# Designing a minibinder against a VapC45 PIN-like domain

Our target is the VapC45 PIN-like domain-containing protein from Alphaproteobacteria.

Target sequence: MNIIGDEHVSPKIVRAVREIALRRTWTLEHVIGSAYRSRPDEDWIAAFAHAGGHVFLSADRDMLRRPTLLAKISQLDLIGIYLPAQWAEARKQYQAAHILYWWPEIERVIETCQKGTAWIVPKGLGSGELRLHVERRGNNAWQQKRQG

Starting minibinder: GLSDQEKAERAIEAAAKVAKEKGFSYNSLDEDGIANLVKDDPKGNLVFIQMVPKGDEVTVSVVFAPLNGDVTEEIYDVPADPGKAKALIRRLLA

Computed backbone of the complex, before any changes:
Amino acid sequence: MNIIGDEHVSPKIVRAVREIALRRTWTLEHVIGSAYRSRPDEDWIAAFAHAGGHVFLSADRDMLRRPTLLAKISQLDLIGIYLPAQWAEARKQYQAAHILYWWPEIERVIETCQKGTAWIVPKGLGSGELRLHVERRGNNAWQQKRQG
Amino acid sequence: GLSDQEKAERAIEAAAKVAKEKGFSYNSLDEDGIANLVKDDPKGNLVFIQMVPKGDEVTVSVVFAPLNGDVTEEIYDVPADPGKAKALIRRLLA
Repeated sequence: MNIIGDEHVSPKIVRAVREIALRRTWTLEHVIGSAYRSRPDEDWIAAFAHAGGHVFLSADRDMLRRPTLLAKISQLDLIGIYLPAQWAEARKQYQAAHILYWWPEIERVIETCQKGTAWIVPKGLGSGELRLHVERRGNNAWQQKRQG
Repeated sequence: GLSDQEKAERAIEAAAKVAKEKGFSYNSLDEDGIANLVKDDPKGNLVFIQMVPKGDEVTVSVVFAPLNGDVTEEIYDVPADPGKAKALIRRLLA
């Protein structure tokens, strides 16, 4: 699985996940340190998907209010993983603790969910699971068309 | 009584159930009370509905995302009332 983090997830946090928790066969990159730097969201997200990207990781609290972008992400069959509201405003120590705590569940969801879905990570460090926010109807009606 | 936000969320939940009856996927509101619903076909075309609380109203965005072609968006405002929100969705998806 190839994952990219947007600019609202600090490069330091991405590096911590990459070095501590990320599965060996998976990649996690950051938009700032990539060829996608300084491009509009609709453009670089599409370019990432077309280059074989699978997962969009975002801490942008306004992303879920942009319906044309969300529709495009879903149409590109990207899996969206969204950190909770106000996460980017928390201290870096909390951000690191929170994302590392949830990272195994994030990977399990990515492995098992239908492409084009969007998921919200819980705010706290308690028990729970990622919350499905954008579902694809094909998860129920089109399962015989699975591409693997 | 109910706050404007709570009224909007109730209206959105009611309208989302109507959209679900019309083949849209719906799971839950987000932390701000926003619903994002999608309907797709085997050809990869998407219809996306977003419903957002806005004071005593609900803003409804209907997005058509064809596999090949431009994404289009139509925006509607409706009072934060379950009956009126449902009626709007029925009209738009008729």

All structures here are models, and every effect on binding is a computed estimate, untested by experiment.

## 1. p.Leu46Tyr

We begin on the binder's second strand, where Leu46 rests against the target's helical Ser74 and Gln75. Tyrosine here is predicted to impair binding severely. No reliable complex emerges, perhaps because a rigid, polar-tipped ring cannot settle where leucine does.

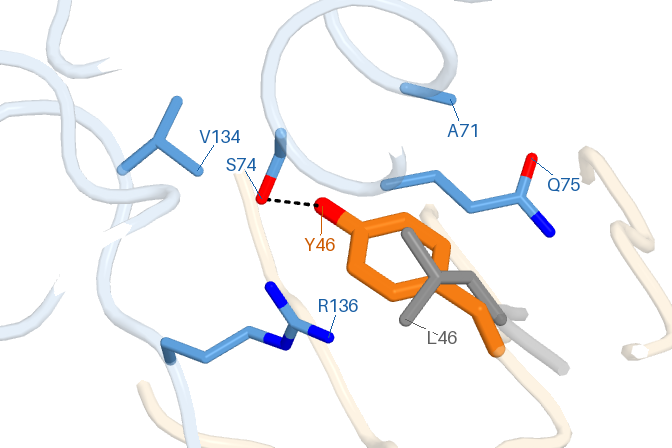
Here is p.Leu46Tyr near target Ala71, Ser74 and Gln75, with the old side chain gray, the new one orange and target residues blue. Here and below, any dashes link polar atoms that lie close in one sampled model; some don't hold up in repeat predictions, and the text doesn't count them.

## 2. p.Ser25Asp

Ser25, in a binder loop, touches target Glu135 and Arg137 and hydrogen-bonds to the latter's backbone. The aspartate variant is expected to be a much weaker binder. Its placement is uncertain, and a negative charge beside Glu135 is a plausible cause.

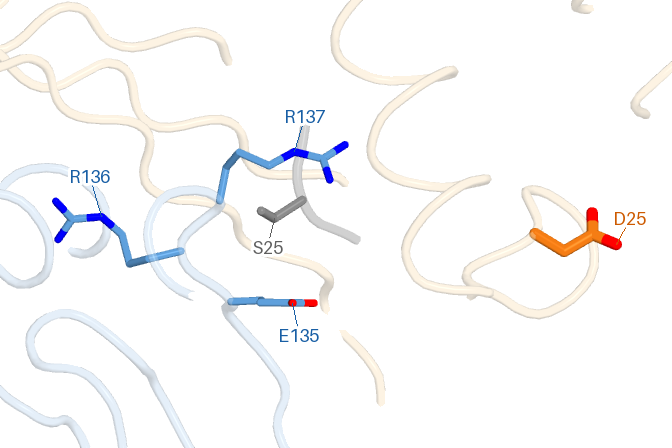
We see p.Ser25Asp overlaid on the earlier pose, beside target Glu135, Arg136 and Arg137.

## 3. p.Asn36Glu

On the binder's first strand, Asn36 hydrogen-bonds to the target's Leu64 backbone and His133, and touches Val134. With glutamate, the design is predicted to bind far worse, and has no dependable pose. Glutamate is longer and cannot donate a hydrogen bond to a backbone carbonyl, which may explain the loss.

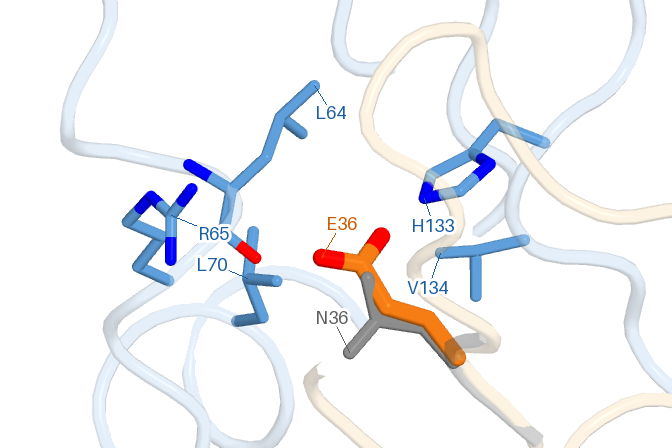
Superimposed on the earlier pose, p.Asn36Glu appears with target Leu64, His133 and Val134.

## 4. p.Val63Met

Val63, on the binder's third strand, lies against Pro67 and Thr68 of a target helix. Methionine is predicted to impair binding greatly, leaving the docking unresolved. A short, branched side chain probably suits both the strand and this close approach better than a long, flexible one.

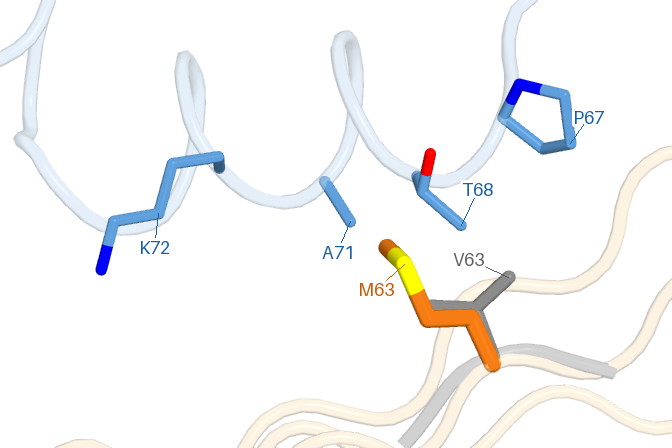
This overlay on the earlier pose shows p.Val63Met by target Pro67 and Thr68.

## 5. p.Phe48Arg

Back on the binder's second strand, Phe48 covers target Pro67, Leu70, Ala71 and Val134. We expect a far weaker binder with arginine. The model finds no convincing fit, presumably because a charge has replaced a ring on a hydrophobic patch.

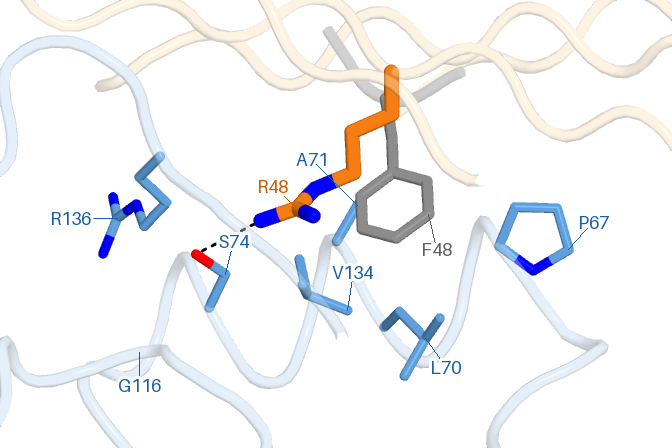
Target Pro67, Leu70, Ala71 and Val134 surround p.Phe48Arg.

## 6. p.Ser61Ile

The binder's Ser61, on the third strand, contacts the target's Pro67. The isoleucine variant is predicted to bind worse, with no trustworthy pose. Proline ordinarily welcomes a nonpolar neighbor, so space may be the limitation.

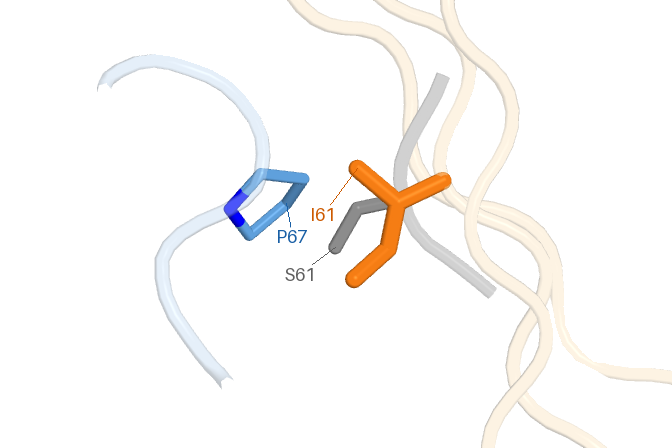
This view shows p.Ser61Ile next to target Pro67.

## 7. p.Asp40Tyr

Asp40, on the binder's first strand, forms a salt bridge with Arg136 in a target loop. Swapping in tyrosine is predicted to impair binding. We cannot place this variant securely, but a neutral ring is likely a poor substitute for the charge pair.

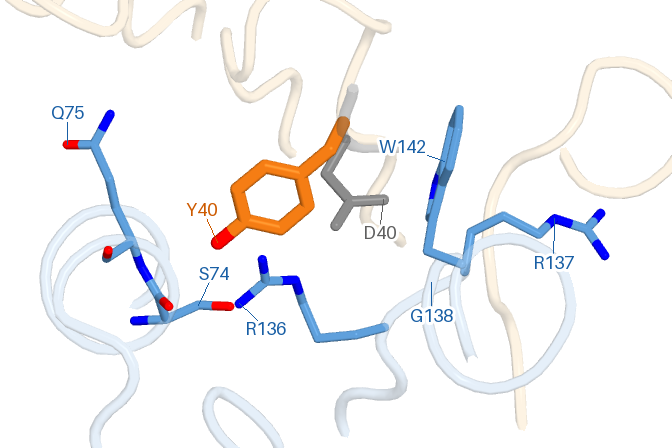
Laid over the earlier pose, p.Asp40Tyr is drawn with target Arg136 and Arg137.

## 8. p.Asn36His

Now histidine replaces binder Asn36, the partner of target Leu64, His133 and Val134. The result is expected to be a weaker binder.

Histidine keeps both hydrogen bonds and the Val134 contact, while adding packing against Leu70 and His133. Elsewhere, binder Asp40 reaches target Arg137, and binder Val38 loses target Arg136. These contacts do not clearly explain the decline, though both histidine and glutamate may be too large here.

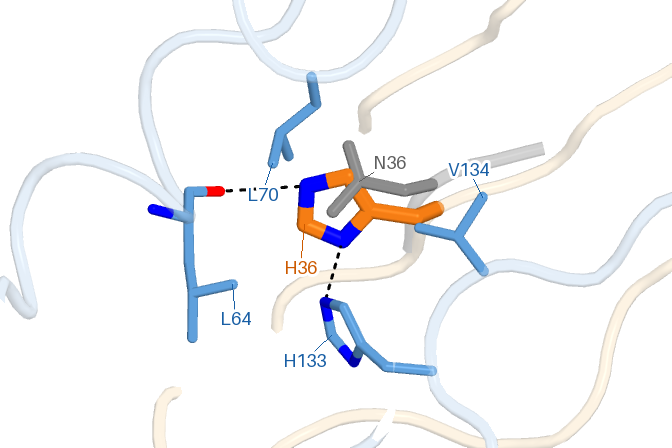
Here p.Asn36His sits among target Leu64, Leu70, His133 and Val134.

## 9. p.Glu31Leu

In a binder loop, Glu31 makes a salt bridge with the target's Lys123. Leucine is predicted to make the design bind much worse. No well-defined complex results, suggesting that this exposed position depends on its charge.

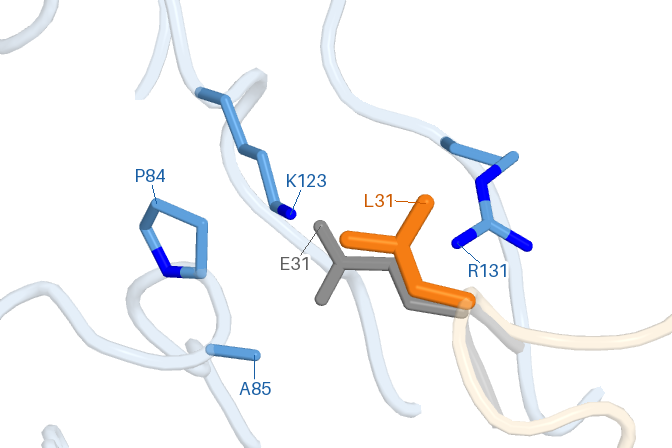
Placed on the earlier pose, p.Glu31Leu is shown near target Lys123 and Arg131.

## 10. p.Ser25Ala

We return to binder Ser25, which touches target Glu135 and hydrogen-bonds to the Arg137 backbone, and substitute alanine. This mutation is predicted to improve binding greatly, and the variant becomes the current lead.

Alanine gives up the hydrogen bond but nestles against Glu135, Arg136 and Arg137. Binder Asn27 loses its hydrogen bond to target Leu132 and makes one through its backbone to Glu135. Binder Glu31 now pairs with target Arg61, and binder Leu46 reaches target Ala71. A small, nonpolar group may let the loops sit together more comfortably, which also fits the aspartate result.

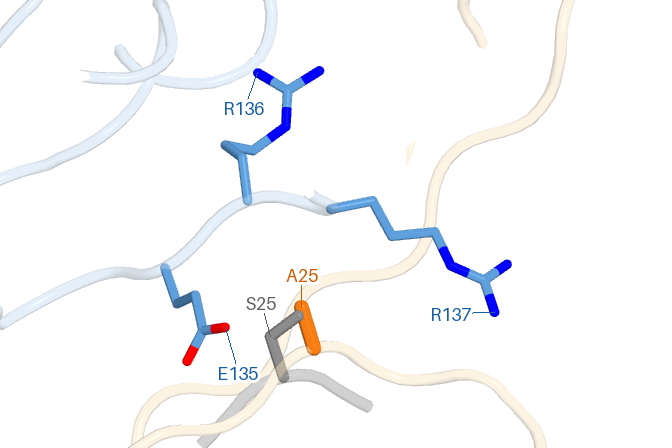
Target Glu135, Arg136 and Arg137 frame p.Ser25Ala.

## 11. p.Val38Ala

With Ala25 carried forward, we turn to the binder's first strand, where Val38 leans on target Arg136. Trimming it to alanine is predicted to impair binding relative to the current lead.

Alanine still touches Arg136 and adds backbone hydrogen bonds with target Glu135 and Arg137. Binder Gln50 gains contact with target Arg65, while binder Asn27 comes away from target Leu132. The contacts leave the cause unclear, but valine's bulk and preference for strands may outweigh the new bonds.

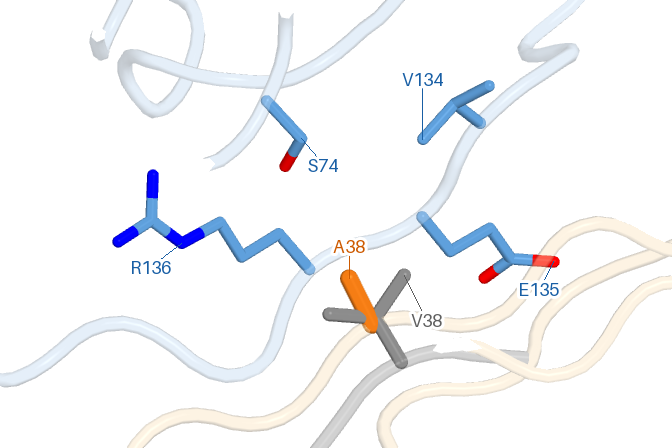
We see p.Val38Ala alongside target Val134, Glu135 and Arg136.

## 12. p.Glu31Ile

In the current lead, the binder's Glu31 forms a salt bridge with target Arg61. The isoleucine variant is expected to be a far weaker binder.

Isoleucine only grazes target Arg131, the binder shifts, and its Asn27 loses contacts with target Leu132 and Glu135. Taken with leucine, this suggests that a hydrocarbon cannot replace an acid among these basic residues.

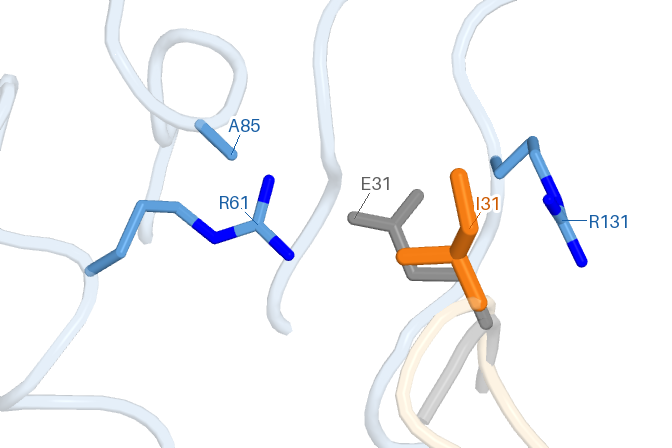
Target Arg61, Ala85 and Arg131 accompany p.Glu31Ile.

## 13. p.Leu67Lys

The binder's Leu67, in a loop, just brushes target Gln75. With lysine, the design is predicted to bind better, so it takes over as the current lead.

Lysine itself makes equally little contact. Nearby, binder Ala65 and Pro66 lose their backbone hydrogen bonds to Gln75, but Ala65 now packs against target Ala71 and Gln75, and binder Val71 against target Lys72. The benefit may be indirect, with a water-friendly side chain letting the loop resettle.

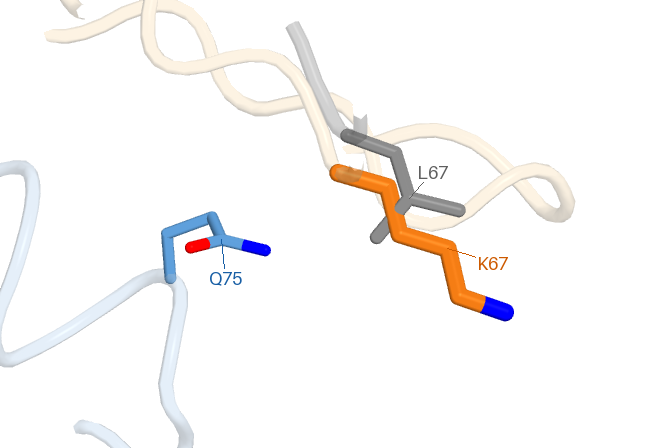
This close-up shows p.Leu67Lys near target Gln75.

## 14. p.Asp70Pro

The current lead now carries Ala25 and Lys67. Its loop residue Asp70 has no persistent contact with the target. Proline is predicted to leave binding essentially unchanged, and we do not carry it forward. It makes no lasting contact either, which probably explains the tolerance.

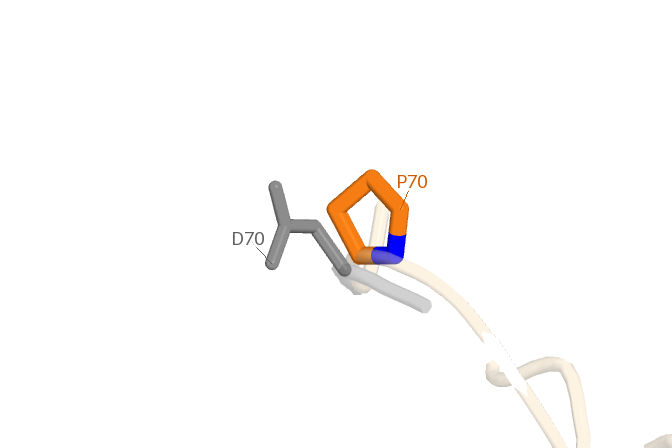
Here is p.Asp70Pro, with no target residue close enough to draw.

## 15. p.Leu46His

On the binder's second strand, Leu46 now lies against target Ala71, Ser74 and Gln75. Histidine is predicted to impair binding sharply, and gives no credible pose. As with tyrosine, a flat, polar ring seems to fit this helix surface less well than leucine.

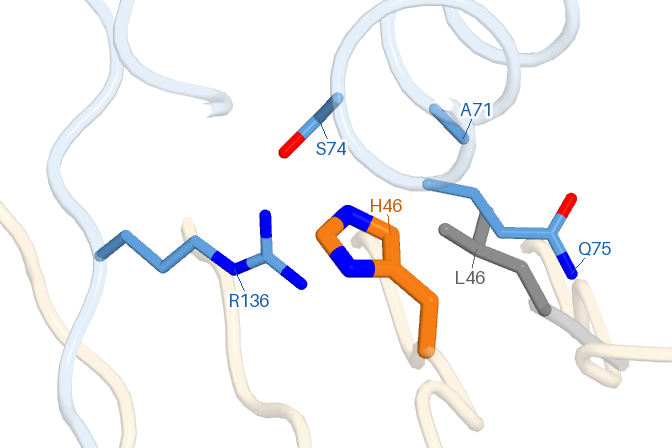
We see p.Leu46His with target Ala71, Ser74, Gln75 and Arg136.

## What this target wants

The best design is p.Ser25Ala/p.Leu67Lys. It is predicted to bind far better than the starting minibinder, and its interface is modeled with confidence.

Final sequence: GLSDQEKAERAIEAAAKVAKEKGFAYNSLDEDGIANLVKDDPKGNLVFIQMVPKGDEVTVSVVFAPKNGDVTEEIYDVPADPGKAKALIRRLLA

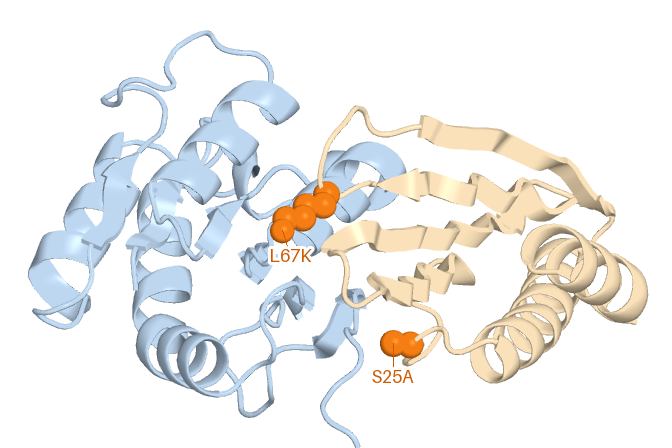
The final complex shows the target in pale blue, the binder in pale orange and the mutated side chains as orange spheres.

The predictions favor a binder sheet that fits closely against the target's helical surface from Pro67 to Gln75. On the binder, that means Phe48 over the hydrophobic patch, aliphatic Leu46 beside it, and compact Ser61 and Val63 facing target Pro67.

Along the target's stretch from Leu132 to Arg137, they favor small, nonpolar Ala25, the neutral amide of Asn36, branched Val38, and acidic Asp40 opposite target Arg136. Binder Asn27 and Gln50 add hydrogen bonds, and Asp32 pairs with target Arg65, though none of these was varied. Glutamate is preferred at binder position 31, even though its salt bridge is not among the final design's contacts. At the binder's edge, lysine is favored over leucine at 67.

On the binder, the models argue against charge at 48, acids at 25 or 36, polar rings at 46, extra bulk at 36, 61 or 63, trimming 38, and hydrophobic replacements for the acids at 31 and 40. They also caution that added contacts alone do not promise better predicted binding.